Interviewer: The target is a kinase from Clostridia, possibly just one domain of it: MRLQTVQDALNQKNIRFEYTEEDGCGSLDFMFRGLKFHVWEYHDGVWGAETNIYEAGRSEDIEGDYEEKIAGEILSWPDMINN

The starting design is a 94-residue minibinder: SITFELKVINPPADVELALTAEEEIEDGERVYVLTLTVNGKEFIIETDAEDKRAYRDIGYDMVDAIREVTGHNPVVDITEKDGKVTYTVEFPDN

This is the structural model for those sequences.
């Protein structure tokens, strides 16, 4: 199972997600406050992830410490208290 | 410039949605003023044209407005292509 650091962040925020894996790459699909988000791992000579968590509607590729960066963004999201 | 589009998939019979947008200049900055209408109730959303997170924030406001007026829990997918931002709204509880 891959993207464990991101999965741990999602679990800590009580965000349900779907995990799939294909060709050794992990994929996470989830919703937050009614919006759809994804984290899709890729490996084409370097490891990275394509994600839309920073700017919905546009995906970007993050390389290097991508799990830590993505998990950090998710952990920064507000707790969901509906008013 | 940016245009904004709303697509609604399988809306409940008791839900009517519309979205319009106008480009305005406020204090020398380009902004977009969006009017979301939910069953006749208007919600005004202003966004800075330079703010890359604005599409996400608009999406959150859209979900909140629909939940407030209708009691439904929509799911919104946001896509952008060639300066057109599309909010695709679904109602899984319908």
């Amino acid at each position: 199972m891959r993207l464990q650091t991101v999965q741990d962040a999602l679990n800590q925020k009580n965000i349900r997600f779907e995990y799939t894996e294909e060709d050794g790459c992990g994929s996470l699909d989830f919703m937050f406050r009614g919006l759809k988000f994804h984290v899709w791992e890729y490996h084409d000579g370097v490891w990275g992830a394509e994600t839309n968590i920073y700017e919905a509607g546009r995906s970007e590729d993050i390389e290097g410490d991508y799990e830590e960066k993505i998990a950090g963004e998710i952990l920064s999201w507000p707790d969901m208290i509906n008013n | 410039s940016i245009t904004f589009e709303l697509k609604v998939i399988n809306p409940p019979a008791d839900v009517e949605l519309a979205l319009t947008a106008e480009e305005e200049i406020e204090d020398g900055e380009r902004v977009y003023v969006l009017t979301l209408t939910v069953n006749g109730k208007e919600f005004i959303i202003e966004t800075d044209a330079e703010d890359k997170r604005a599409y996400r924030d608009i999406g959150y406001d859209m979900v909140d407005a629909i939940r407030e007026v209708t009691g439904h829990n929509p799911v919104v997918d946001i896509t952008e292509k060639d300066g057109k931002v599309t909010y695709t709204v679904e109602f899984p509880d319908n």

Where do they meet?

Designer: The site spans target residues Met31 to Phe37 and a loop from Tyr54 to Arg58. The binder's first helix lies against it, while its fifth strand forms backbone hydrogen bonds with target Gly34, Lys36 and Gly57. All structures and outcomes here are computed, with nothing measured at the bench.

Interviewer: What does G59L/V63D/I78S do to the binder?

Designer: It is predicted to diminish binding sharply, leaving no reliable pose. In the parent, the best design so far, helix residues Gly59 and Val63 sit by target Leu35 and Gly34, and strand residue Ile78 contacts target Leu35, Ala56 and Gly57. Crowding, buried charge or lost hydrophobic contact could each be responsible.

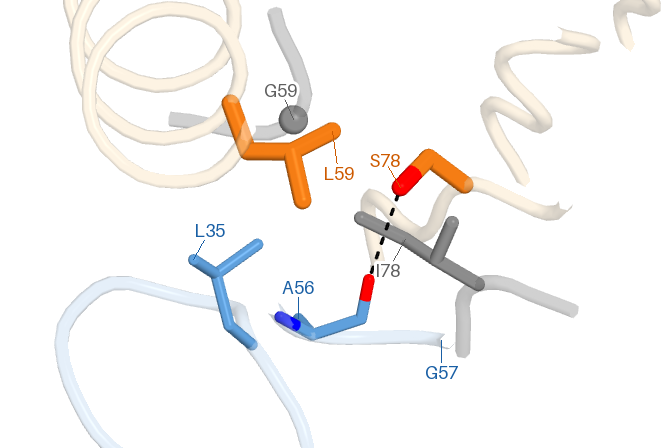
I78S and G59L near target Leu35, Ala56 and Gly57, with old side chains gray, new ones orange and target residues blue. Here and below, any dashes link polar atoms that lie close in one sampled model; the text goes by what most predictions agree on, which may be fewer bonds.

Interviewer: And V76E, in the fifth strand?

Designer: That is expected to hurt badly, with no convincing complex. Binder Val76 pairs its backbone with target Gly34 and Lys36 and rests against Leu35, a setting that probably cannot accommodate a charge.

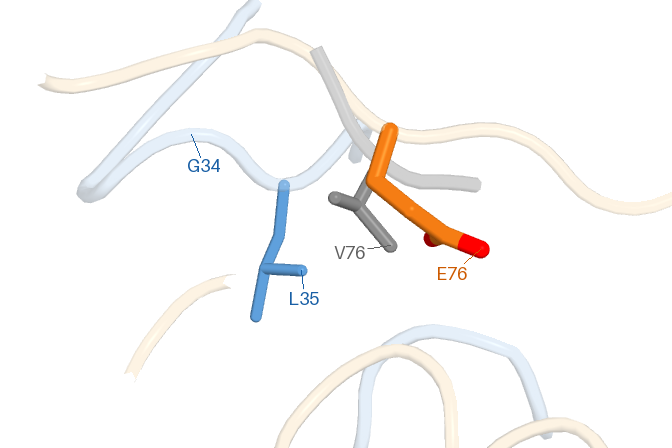
V76E beside target Gly34 and Leu35.

Interviewer: What about E80D, further along?

Designer: It is predicted to be harmless. The shorter acid keeps the backbone bond to target Gly57 and the salt bridge to Arg58. The parent stays.

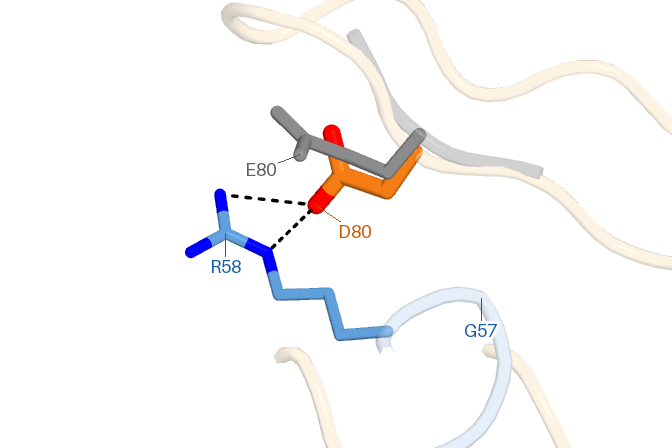
E80D with target Gly57 and Arg58.

Interviewer: How does K52R/R67E fare?

Designer: Predicted binding hardly moves, so neither is kept. In a binder loop, Arg52 retains the lysine's contact with target Glu55 and adds a salt bridge to Glu60. In the helix, Glu67 gives up only a glancing contact with target Asn82.

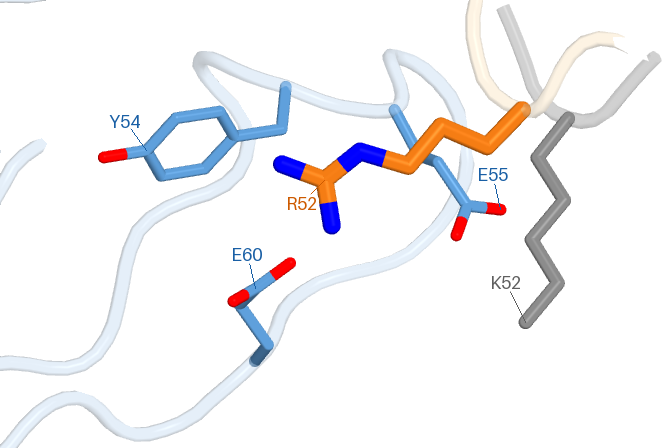
K52R near target Tyr54, Glu55 and Glu60.

Interviewer: What happens with F43H/R53N?

Designer: The pair is predicted to boost binding and becomes the parent. Binder position 43, in the fourth strand, has no lasting target contact either way. Helix position 53 trades a salt bridge with target Glu73 for a light touch on Tyr54, and binder Lys52 leaves target Glu55. These contacts don't explain the gain.

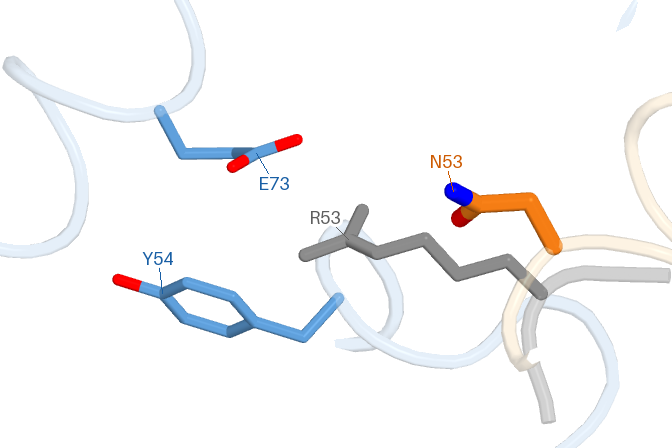
R53N with target Tyr54 and Glu73.

Interviewer: And Y60F/E80D?

Designer: No real change is expected, and the parent stands. Like tyrosine, the helix's Phe60 covers target Phe32, Arg33 and Leu35, suggesting the hydroxyl is dispensable. Binder Asp80 still pairs with target Arg58, though binder Arg56 loses contacts with target Phe37, Ile53 and Glu73.

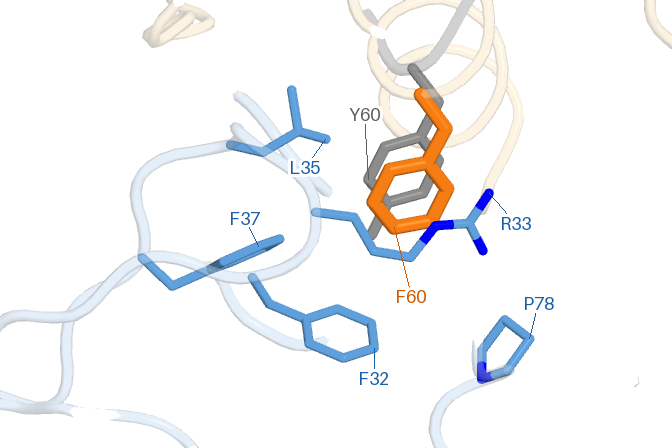
Y60F among target Phe32, Arg33, Leu35 and Phe37.

Interviewer: What does V75A do?

Designer: It is expected to help and is carried forward. This strand position touches target Met31 and Lys36 as valine, but only Met31 as alanine; binder Arg56 also loses its salt bridge to target Glu73. Perhaps a smaller side chain lets the paired strands settle more easily.

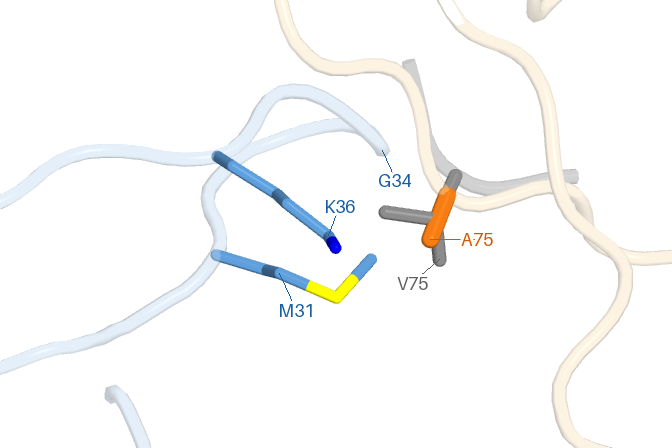
V75A near target Met31, Gly34 and Lys36.

Interviewer: How about R67E/V76L?

Designer: A steep drop in binding is predicted. Binder Leu76 keeps valine's backbone bonds and contact with target Leu35, while Glu67 loses faint contacts around target Arg33 and Asn83, so the contacts reveal little. R67E appears in an earlier neutral pair, which casts suspicion on leucine: valine's compact, beta-branched shape may suit this strand better.

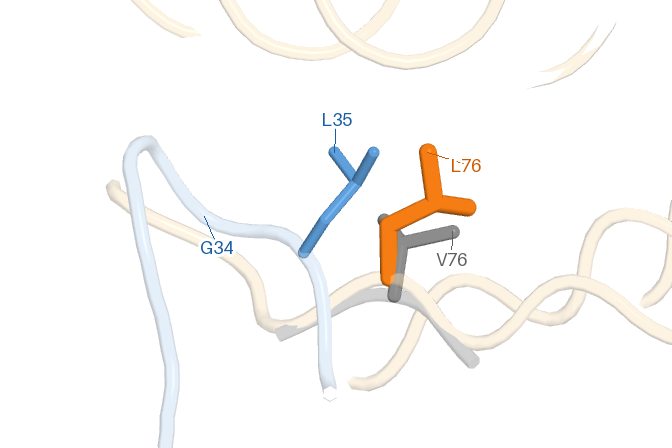
V76L beside target Gly34 and Leu35.

Interviewer: And E24K/D51S?

Designer: They are predicted to be neutral and are left out. Neither binder position, in the second strand and a loop respectively, holds a contact with the target before or after.

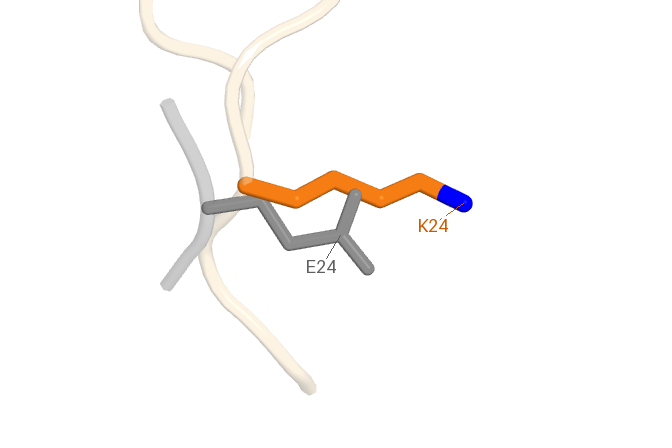
E24K, with no target residue close enough to draw.

Interviewer: What comes of N53S/Y60A?

Designer: This is predicted to be harmful. Binder position 53 stays clear of the target, but Ala60 keeps only target Arg33, losing Phe32 and Leu35. Binder Ile78 also slips off target Leu35 and Ala56. Losing the ring is the likelier cause, and a new salt bridge from binder Asp57 to target Arg33 doesn't make up for it.

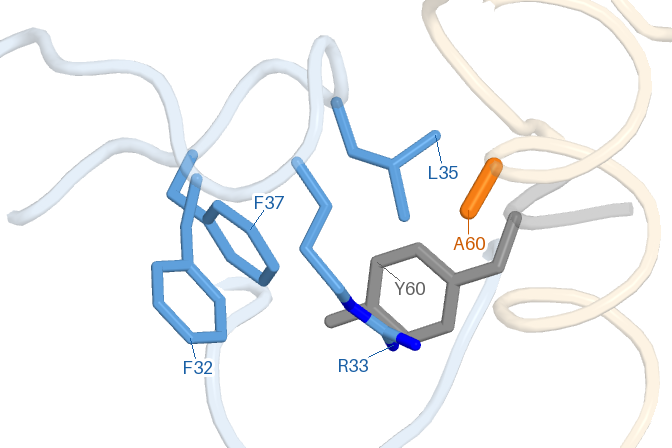
Y60A with target Phe32, Arg33, Leu35 and Phe37.

Interviewer: What about G59Y/E80T?

Designer: It is expected to hurt severely, and no dependable pose emerges. Binder Gly59 just grazes target Leu35, so tyrosine may not fit. Thr80 also removes the acid near target Arg58, and the two effects can't be separated.

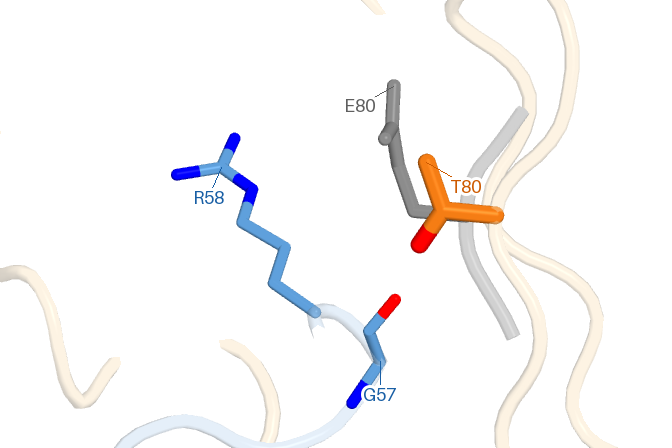
E80T near target Gly57 and Arg58, with the variant laid onto the parent's pose.

Interviewer: And Y60D/V63N/A75L?

Designer: Together they are predicted to diminish binding greatly, without a credible complex. Polar groups replace the binder's ring over target Phe32 and Leu35 and its valine against Gly34, while leucine adds bulk by target Met31. Any of these could disrupt the fit.

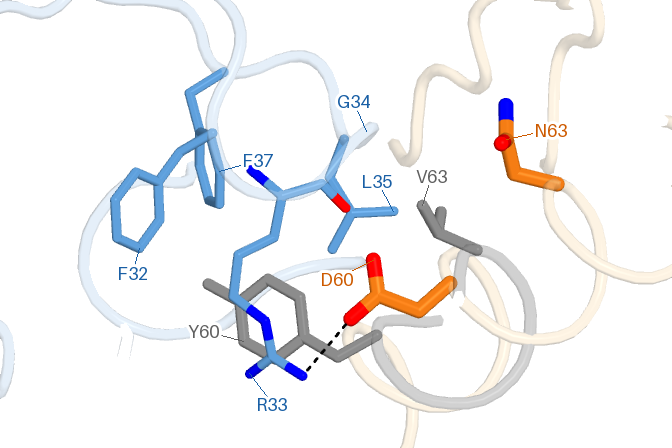
Y60D and V63N facing target Phe32 to Leu35 and Phe37.

Interviewer: What does E16T do?

Designer: It is expected to make no difference and isn't kept. This binder loop position has no persistent target contact as either residue.

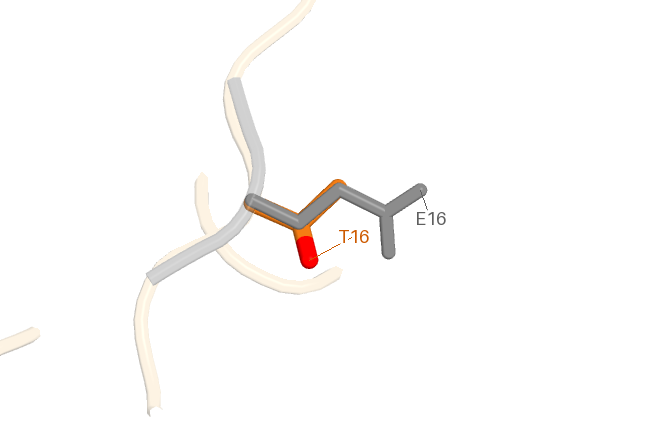
E16T, with no target residue near enough to show.

Interviewer: And V63L, in the helix?

Designer: The prediction is that it diminishes binding. Leucine reaches target Leu35 as well as Gly34, and binder Tyr60 and Arg67 gain hydrogen bonds to the target backbone. But Tyr60 stops packing against target Phe32, and binder Ala75 leaves target Met31. The extra bulk seems to shift neighbours out of place.

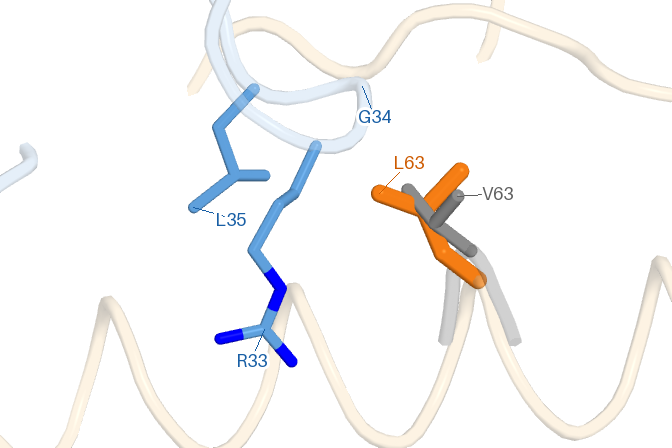
V63L against target Arg33, Gly34 and Leu35.

Interviewer: How does I78M fare?

Designer: It is expected to hurt. Methionine still meets target Ala56 and Gly57 but misses Leu35, although binder Arg56 regains its salt bridge to target Glu73. Isoleucine's branch probably helps it span both parts of the site.

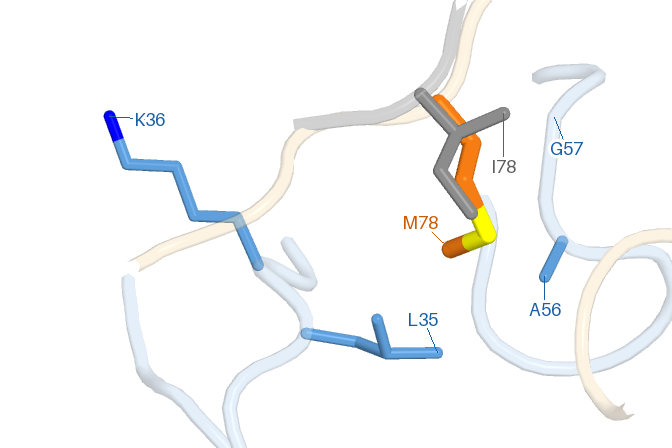
I78M among target Leu35, Lys36, Ala56 and Gly57.

Interviewer: What about N53V/E90W?

Designer: That pair is predicted to be harmful. Binder Val53 merely brushes target Glu55. In the sixth strand, tryptophan replaces Glu90's salt bridge to target Lys36 with a slight touch, and contacts with target Phe32 and Met31 disappear elsewhere. The lost charge pair is a plausible cause.

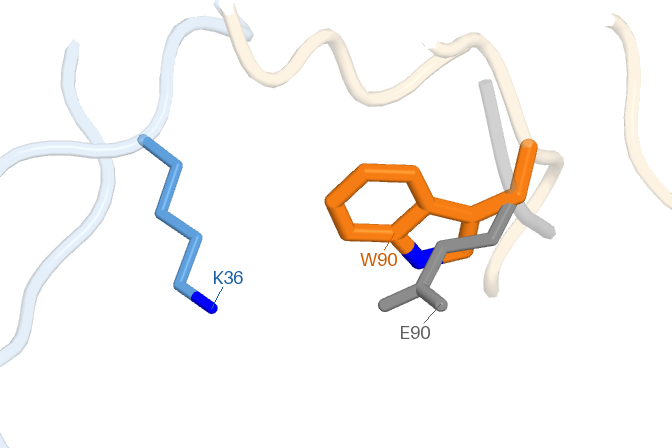
E90W beside target Lys36.

Interviewer: And E24K/Y55F/R56A?

Designer: It is predicted to be helpful, and all three enter the parent. Binder Lys24 makes no steady contact. In the helix, Tyr55 only skims target Ala56, whereas Phe55 rests on both Ala56 and Arg58. Trimming binder Arg56 sacrifices contact with target Phe37 and a hydrogen bond to the Ile53 backbone, while binder Lys52 returns to target Glu55. The ring may sit better with a smaller neighbour, but no mutation is isolated.

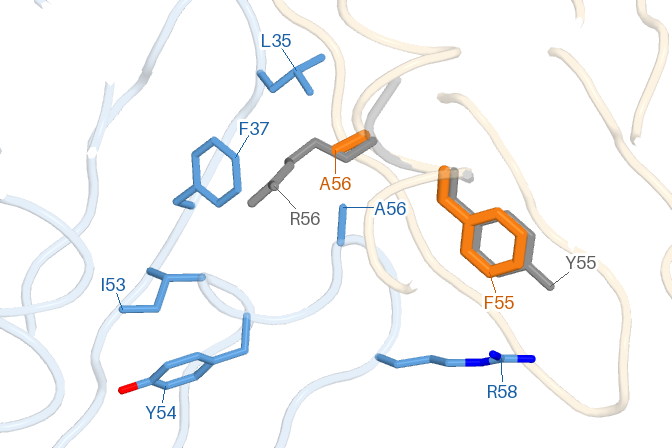
R56A and Y55F near target Leu35, Phe37, Ile53, Tyr54, Ala56 and Arg58.

Interviewer: What happens with K52E/E90N?

Designer: They are expected to hurt. Binder Glu52 puts a negative charge beside target Glu55, Asn90 loses the salt bridge to target Lys36, and binder Ile78 loses a backbone bond to target Gly57. Both charge changes could contribute.

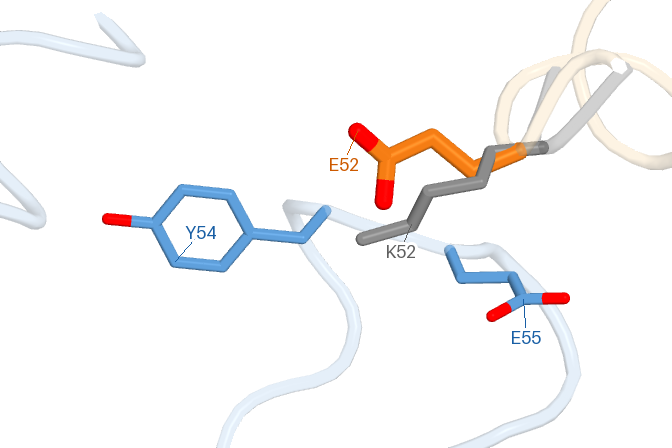
K52E near target Tyr54 and Glu55.

Interviewer: Which design comes out best overall?

Designer: The one carrying E24K/F43H/R53N/Y55F/R56A/V75A, which has a confidently modelled interface and is predicted to bind far better than the start: SITFELKVINPPADVELALTAEEKIEDGERVYVLTLTVNGKEHIIETDAEDKNAFADIGYDMVDAIREVTGHNPAVDITEKDGKVTYTVEFPDN

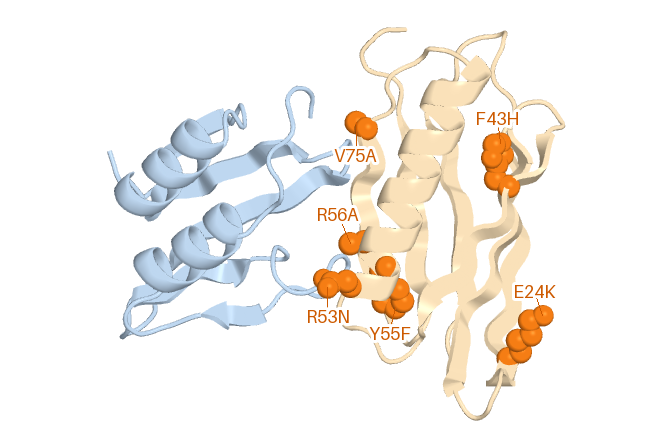
The final complex, target pale blue and binder pale orange, with side chains that differ from the start as orange spheres.

Interviewer: So what does this target want from a binder?

Designer: The predictions favor a strand that pairs with target Gly34, Lys36 and Gly57, with beta-branched Val76 and Ile78 against target Leu35 and a small Ala75 by target Met31. On the helix, they favor an aromatic ring at 60 over target Phe32 and Leu35, and compact Val63 against target Gly34. Binder Phe55 with Ala56 also looks favorable, though only as part of a combination.

Around that core, they favor an acid at binder 80 for target Arg58, Glu90 for target Lys36, and lysine or arginine at 52 near target Glu55, though these preferences rest partly on combined mutations. They argue against charge at binder 76, longer side chains at 63 and 78, and, less certainly, leucine at 76, bulk at 59 or 75, polar groups at 60 or 63, and an acid at 52.